# Side-chain swaps in a nanobody against a Paenibacillus NUDIX hydrolase

Target, a NUDIX hydrolase from Paenibacillus: MSIQRDAAGFVLFDELGRVLLVHRTYGEKKWGIPGGLQESGEPAWETAIRECKEEIGINISLSDVLLSGMYFRNNSYVFIFLGKWFGSPIPDGVEIDQIGFFPLDQLPSPISNFTIQRIKDAADYSGNVVMCKQETKNYKLK

Starting nanobody binder, numbered sequentially along the chain: QVQLQESGGGLVQAGGSLRLSCAASGSISSIEVAGWYRQAPGKQREFVAISNEERASYAGSVKGRFTISRDNAKNTVYLQMNSLEPEDTAVYYCNVFIRRAQYWGQGTQVTVSA

Folding the sequences together gives this model.
């Protein structure tokens, strides 16, 4: 029996405003926000922290975590956080085969419009949490 | 401006070994992340190995046979390739991050004969 699971990730910026993204080896093999599906008993911020450590080997202090937005799609939530990170991330070589730091006007391809919107919302963070329904496969950027 | 030069490729029989080198020159600060990718004829480029100061990750097909290493004094990255198989035949590319910018080498051919 399949159960619904929410997802969580981090939009992470460097001091030059470049976003840290990962290239996934599975599914549609797209660039995306580091993150993944919740595990049993795991709140969204713990999911995002765990996934960043597992996928690219970085740690994020809970005291630096901010909620950027909640995105509802396919009958579940994706929670997007902001935070501070340090070190030199590398891909895990299994689920992630490449990473990169990208200016917001030079995001990599392939990348979904859902992901692009989440990145842009996080870049425009002003203290208000985005609440957004992202319903279509060909989601139009706002 | 950073330039990367790979060397150490060539022809080797199955079961043999090669050591690839990737020397970085130019406007060099520390190499933060270093890696190797490969591309066989008619295939997409695929991940081989990558490392930072603390750990390394390997593709499943090369784990246990290949080892990435570096010599920071020489700004050089290595790939030790043991127990080579014909399926390892490819052009191997060095990839490094310096000040979070990515740089790629021009590639070195490795050919493994049966």
């Amino acid at each position: 029996m399949s159960i619904q699971r929410d997802a969580a990730g981090f939009v992470l910026f460097d001091e030059l405003g470049r976003v840290l993204l990962v290239h996934r080896t599975y599914g549609e093999k797209k660039w995306g926000i580091p993150g993944g599906l919740q595990e049993s008993g795991e709140p969204a911020w713990e999911t995002a922290i765990r996934e960043c450590k597992e996928e690219i080997g970085i740690n994020i202090s809970l005291s630096d975590v901010l909620l950027s937005g909640m995105y509802f799609r396919n009958n579940s939530y994706v929670f997007i956080f902001l935070g501070k990170w340090f070190g030199s991330p590398i891909p895990d070589g299994v689920e992630i085969d490449q990473i990169g730091f990208f200016p917001l006007d030079q995001l990599p391809s392939p990348i979904s419009n859902f992901t692009i919107q989440r990145i842009k919302d996080a870049a425009d963070y002003s203290g208000n949490v985005v609440m957004c329904k992202q319903e279509t496969k060909n989601y139009k950027l706002k | 401006q950073v330039q990367l030069q790979e060397s150490g490729g060539g022809l080797v029989q199955a079961g043999g070994s090669l050591r690839l080198s990737c020397a970085a020159s130019g406007s060099i600060s520390s190499i933060e992340v270093a890696g190797w990718y490969r591309q066989a004829p008619g295939k997409q480029r695929e991940f081989v190995a990558i490392s930072n100061e603390e750990r390394a990750s390997y593709a499943g097909s090369v784990k246990g046979r290949f080892t990435i290493s570096r010599d920071n004094a020489k700004n050089t990255v290595y790939l030790q390739m043991n127990s080579l198989e014909p399926e390892d035949t490819a052009v191997y590319y060095c990839n490094v991050f310096i000040r979070r910018a990515q740089y790629w080498g021009q590639g070195t051919q490795v050919t493994v004969s049966a």

All structures and binding outcomes described here are computed predictions rather than measurements.

## I50F + N52G

I50F + N52G is predicted to weaken binding to the target greatly. In the parent sequence, these CDR2 residues grip one target loop: binder I50 rests against target I90 and P91, while binder N52 touches target S88 and I90 and hydrogen-bonds to the S88 backbone.

Phenylalanine may crowd the loop, and glycine has no side chain to supply the bond. The variant has no reliable modelled placement, so both explanations are inferences. Neither swap is kept.

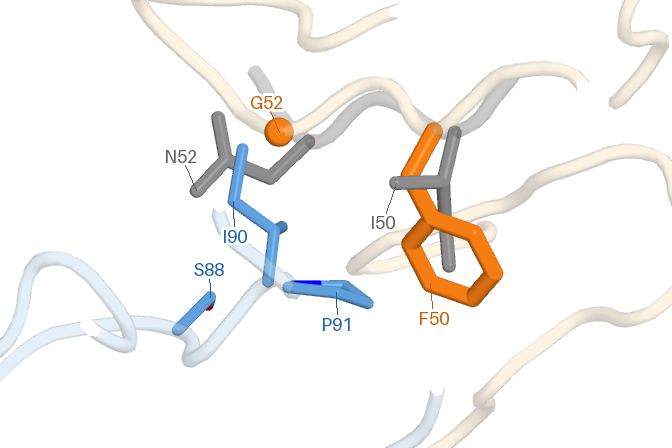
Binder swaps I50F + N52G beside target S88, I90 and P91, with old side chains gray, new ones orange and target residues blue. The close-ups each come from a single predicted structure, whose polar contacts are dashed; the discussion ignores those that don't recur across predictions.

## R55V + A56G

With R55V + A56G, the target is expected to find the binder a far looser partner. Binder R55 lies along target I90 and hydrogen-bonds to the backbone of target I56, whereas binder A56 only grazes I90.

No dependable complex emerges. Valine lacks arginine's reach and polar tip, and glycine may make CDR2 too flexible. The parent sequence stands.

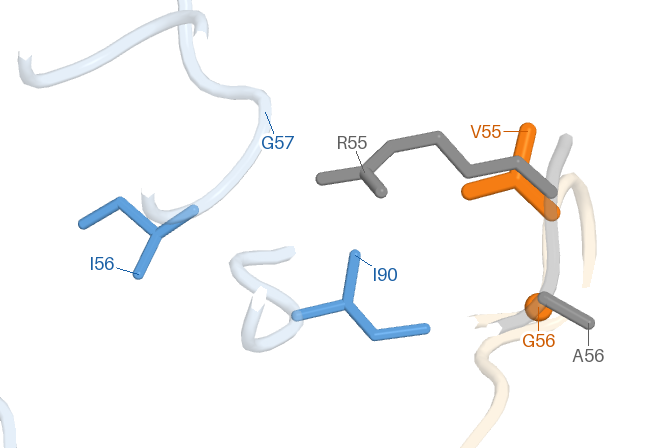
Binder swaps R55V + A56G near target I56, G57 and I90.

## R55I + R99A

The R55I + R99A variant is predicted to bind much less tightly than the parent sequence. Isoleucine could offer target I90 a nonpolar surface, but it cannot reproduce the hydrogen bond of binder R55. Binder R99, in CDR3, makes only marginal contact with target R18.

The old contacts make position 55 the likelier cause, although the new ones cannot be established. Both swaps are dropped.

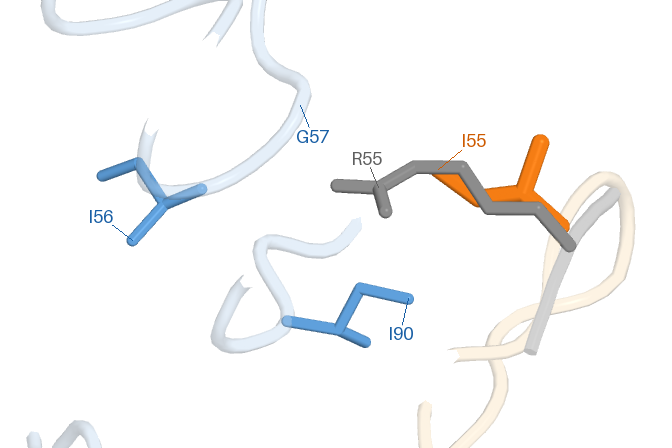
Binder swap R55I with target I56, G57 and I90.

## R55L + F97Y

In the prediction, R55L + F97Y seems to hurt binding badly. Leucine also removes the polar tip that reaches the backbone of target I56. Binder F97, in CDR3, leans on target I99, and tyrosine adds a hydroxyl that would be costly to bury without a partner.

The binder's position becomes uncertain, and the two effects cannot be separated. The parent sequence is retained.

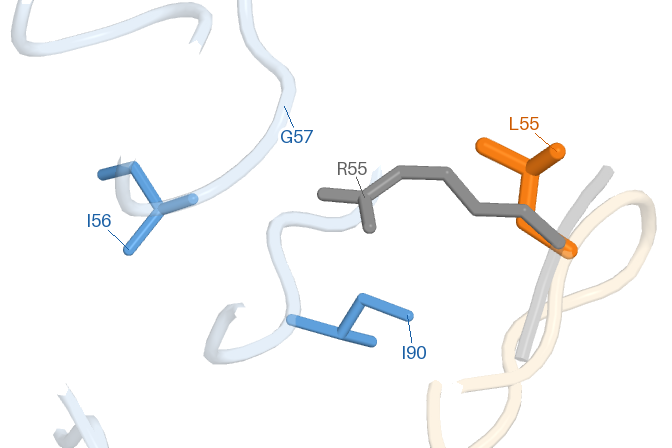
Binder swap R55L, overlaid on the parent pose, near target I56, G57 and I90.

## E32I + A56M

Modelling E32I + A56M suggests much poorer binding. Both binder residues sit at the fringe of the interface, with E32 of CDR1 brushing target S88 and A56 brushing target I90.

Such slight contacts do not explain the loss, and the variant yields no trustworthy complex to inspect. These hydrophobic replacements are discarded.

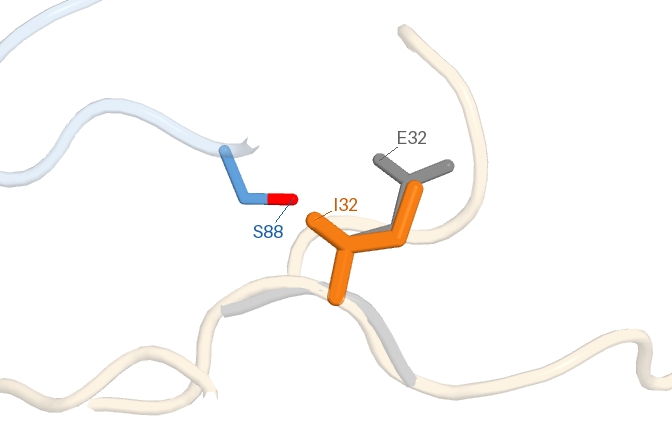
Binder swap E32I, overlaid on the parent pose, beside target S88.

## V33T + R100H

Predicted binding after V33T + R100H is better than that of the parent sequence. In CDR1, binder V33 rests against target I90. Threonine has a similar shape but carries a hydroxyl, and it instead hydrogen-bonds to the backbone of target P89. In CDR3, binder H100 keeps arginine's contacts with target D14, W85 and F101 and adds a hydrogen bond to D14. A compact polar ring plausibly suits this patch of acidic and aromatic groups.

Elsewhere, binder F97 gains contact with target F101, and binder R55 loses its bond to target I56. Either swap could account for the improvement, and both enter the new parent sequence.

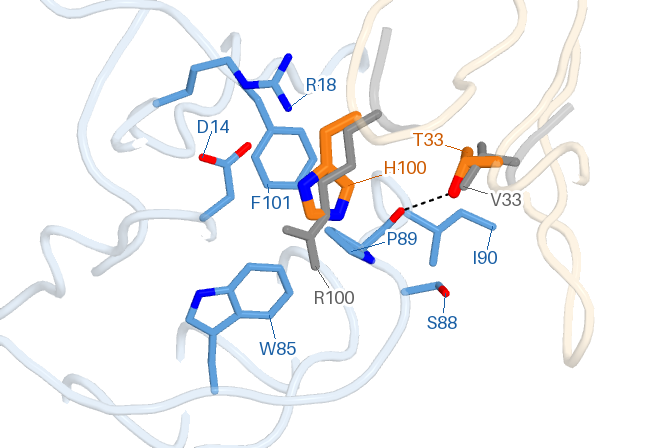
Binder swaps V33T + R100H among target D14, W85, P89, I90 and F101.

## R55H + F97Q

R55H + F97Q sharply weakens predicted binding. In the parent sequence, binder R55 still lies against target I90, and binder F97 covers target I99, G100 and F101.

Histidine has less reach than arginine, and glutamine brings a polar amide to a largely nonpolar surface. Either could be why no credible complex is found. The variant is set aside.

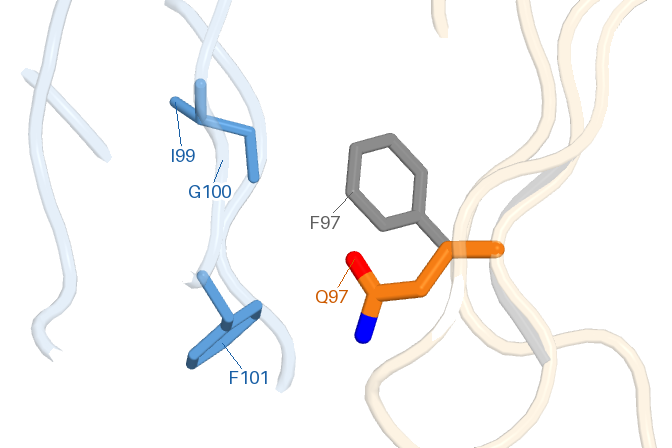
Binder swap F97Q, overlaid on the parent pose, against target I99, G100 and F101.

## T33R + R55L

If T33R + R55L is introduced, the binder is expected to become a much looser partner. Binder T33 sits close enough to bond with the backbone of target P89, so a long, charged arginine may not fit. Leucine also shortens the binder side chain that runs along target I90.

The variant cannot be placed with confidence, and the parent sequence keeps T33 and R55.

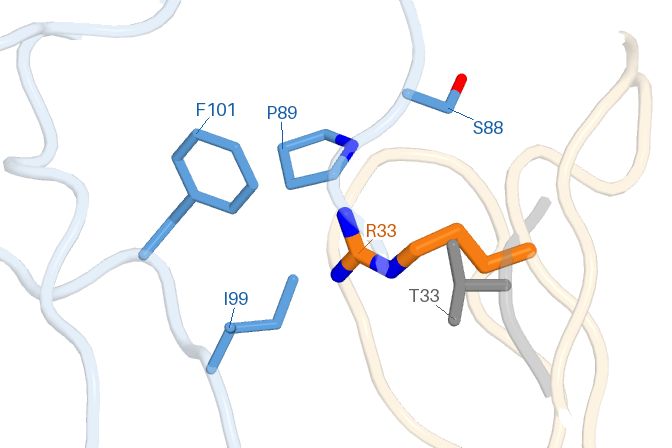
Binder swap T33R near target S88, P89, I99 and F101.

## R55H + H100Y

The R55H + H100Y variant is computed to bind far less tightly than the parent sequence. Tyrosine keeps a ring at binder position 100, but it is longer than histidine and may be unable to bond with target D14 while fitting against target W85 and F101.

No reliable structure tests this idea, and losing binder R55 beside target I90 might suffice alone. Neither swap carries forward.

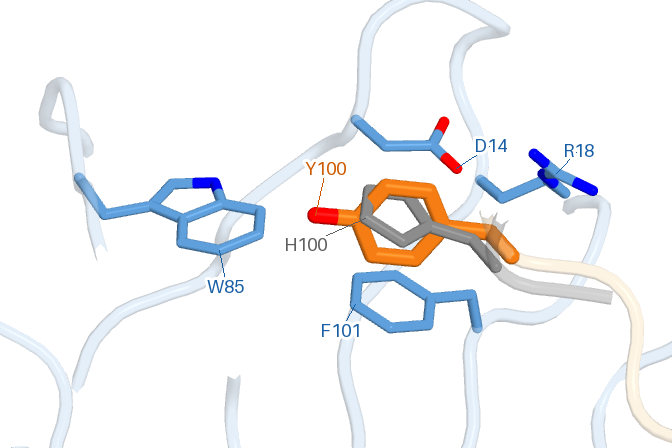
Binder swap H100Y, overlaid on the parent pose, with target D14, R18, W85 and F101.

## I50L + R55G

I50L + R55G appears to damage modelled binding severely. Leucine preserves the size and nonpolar character of binder I50 but moves its branch point, which could alter the fit against target I90 and P91. Glycine removes the entire side chain of binder R55 from the same loop.

With the binding arrangement unresolved, the cost of the milder swap is unknown. The parent sequence is unchanged.

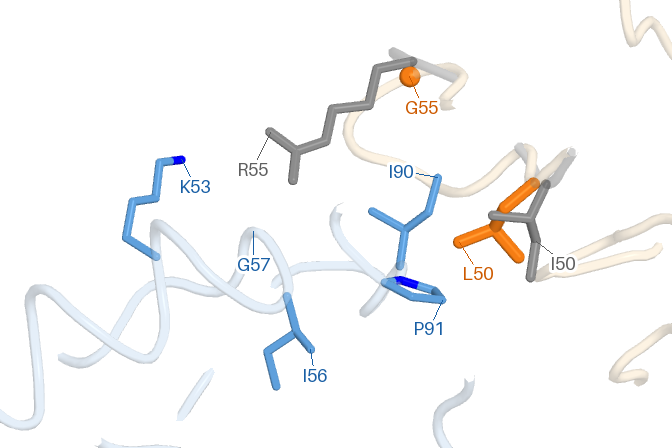
Binder swaps I50L + R55G, overlaid on the parent pose, near target I56, G57, I90 and P91.

## T33G + F97I

Modelling T33G + F97I suggests better binding to the target. Binder G33 gives up the hydrogen bond to target P89 and only skims target I90. Binder I97 stays against target I99 but loses phenylalanine's contacts with target G100 and F101.

Meanwhile, binder R55 gains a hydrogen bond to the backbone of target I90, and binder N52 keeps its bond to target S88 while no longer packing against it. The smaller side chains may let the binder settle more favorably against the loop, though neither swap can be credited alone. This variant becomes the parent sequence.

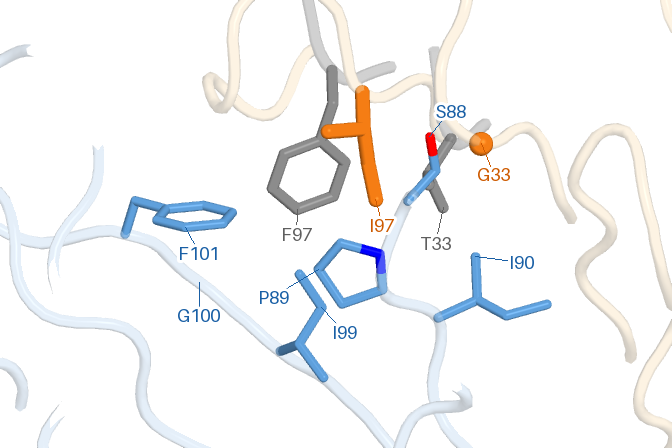
Binder swaps T33G + F97I with target S88, P89, I90, I99, G100 and F101.

## I50W + H100D

Computed binding after I50W + H100D is far worse than that of the parent sequence. Tryptophan is much bulkier than binder I50 and may collide with target I90 and P91. Aspartate removes the ring of binder H100 from target W85 and F101 and places a negative charge near target D14.

Crowding and repulsion are both plausible, but no dependable complex distinguishes them. Both swaps are rejected.

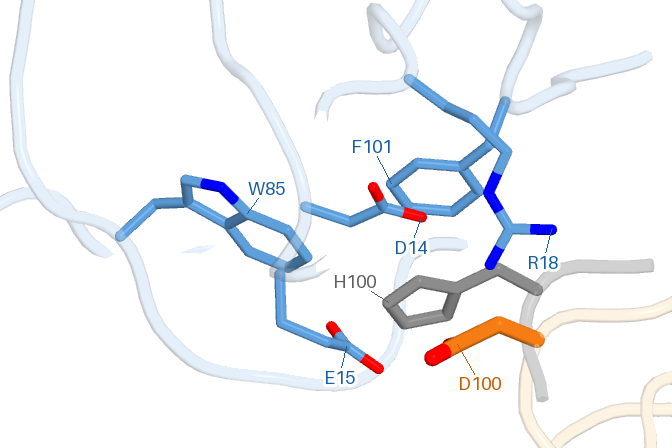
Binder swap H100D, overlaid on the parent pose, among target D14, E15, R18, W85 and F101.

## S51A + N52L

S51A + N52L is predicted to weaken binding greatly. Binder S51 scarcely meets target I90, while binder N52 rests on it and bonds to the backbone of target S88.

Leucine resembles asparagine in size but lacks its amide, so losing that bond is a reasonable explanation, although the new contacts are undetermined. The parent sequence stays.

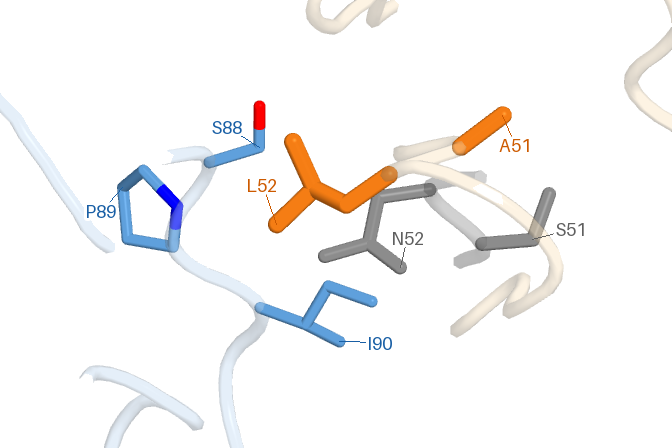
Binder swaps S51A + N52L beside target S88, P89 and I90.

## E32Y + R99W

With E32Y + R99W, the target is expected to find the binder a far weaker partner. Binder E32 lightly touches target S88 and I90. Binder R99 bonds to target R18 through its own backbone, which tryptophan could in principle also do.

These contacts leave the loss unexplained. The variant, with two charged residues exchanged for bulky aromatics, has no convincing placement and is dropped.

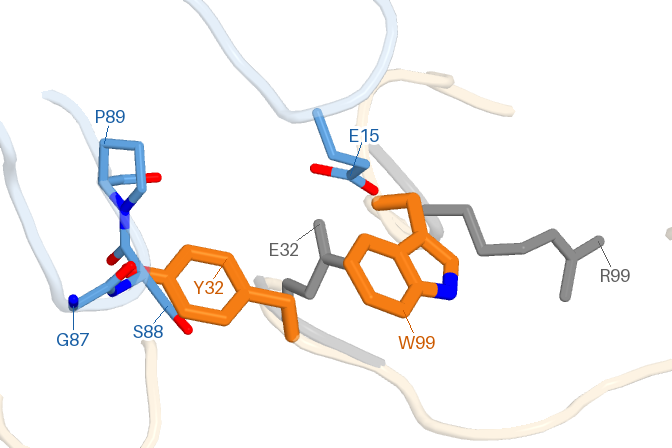
Binder swaps E32Y + R99W, overlaid on the parent pose, near target E15, G87, S88 and P89.

## I50V + R55H

The I50V + R55H variant is predicted to bind much less tightly than the parent sequence. Here the new contacts can be read. Binder V50 still meets target I90 and P91, but binder H55 loses arginine's bond to the I90 backbone and hardly reaches that residue.

Binder S57 gains a bond to the backbone of target D92 without making up the difference. The contacts point toward R55H, though the smaller valine may contribute. Neither swap is kept.

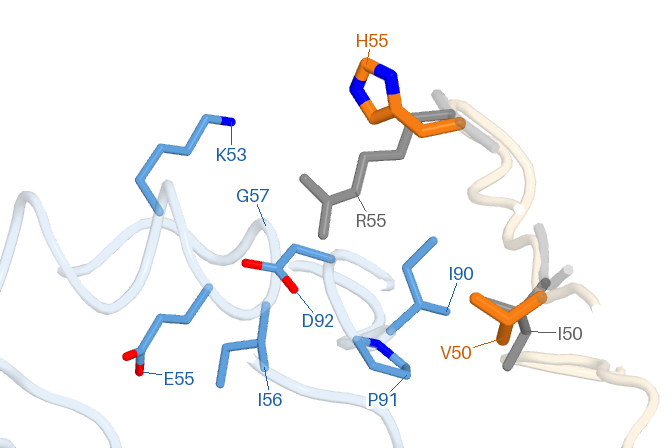
Binder swaps I50V + R55H with target I56, G57, I90, P91 and D92.

## S57P + I97N

S57P + I97N seems to hurt predicted binding heavily. Binder S57, in CDR2, bonds to the backbone of target P91 and touches target D92. Proline has neither a hydroxyl nor a backbone NH to donate, and it constrains the chain. Asparagine at binder position 97 offers a polar group to nonpolar target I99.

Either change could explain the lack of a well-defined complex. The parent sequence is retained.

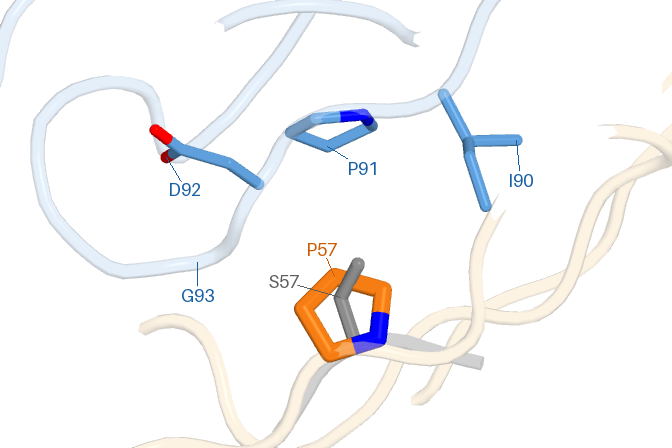
Binder swap S57P, overlaid on the parent pose, beside target I90, P91, D92 and G93.

## V33G + F97I + R100H

The best design overall differs from the start by V33G + F97I + R100H. It is predicted to bind far better than the starting nanobody, and its interface is modelled with confidence.

Final sequence: QVQLQESGGGLVQAGGSLRLSCAASGSISSIEGAGWYRQAPGKQREFVAISNEERASYAGSVKGRFTISRDNAKNTVYLQMNSLEPEDTAVYYCNVIIRHAQYWGQGTQVTVSA

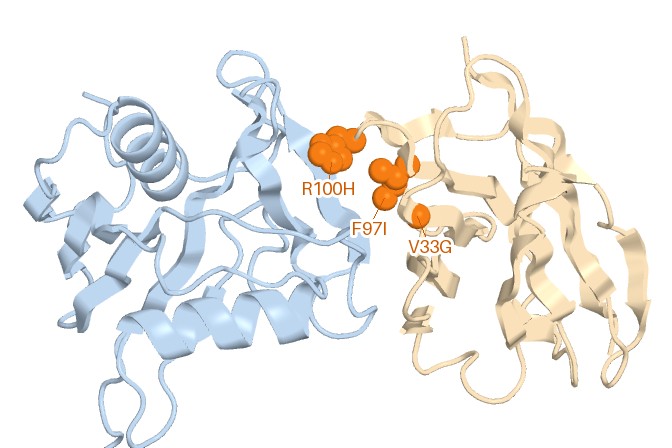
The final complex, with the target pale blue, the binder pale orange and the swaps V33G + F97I + R100H as orange spheres.

The predictions favor a binder that holds the target loop from S88 to G93 by packing around I90 and hydrogen-bonding to the backbone. In CDR2, this calls for a medium-sized nonpolar I50, short polar N52 and S57, and the long, hydrogen-bonding R55. Every variant lacking R55 fares far worse, although each also carries a second swap.

In CDR3, the favored residues are nonpolar I97 against target I99 and the polar ring of H100 against target D14, W85 and F101, with the backbone of binder R99 bonding to target R18. Binder position 33 appears to suit a small residue. Three untested binder positions complete the interface: Y37 and Q102 bond to the backbones of target D97 and I99 respectively, and aromatic F47 covers target G93 and D97.

Because the swaps come in pairs, each preference is an inference. On that basis, the predictions argue against replacing R55, adding bulk at binder positions 33 or 50, removing the hydrogen-bonding groups at 52 or 57, placing polar side chains at 97, or using aspartate or tyrosine at 100. They also disfavor large hydrophobic residues at the binder's fringe positions 32, 56 and 99.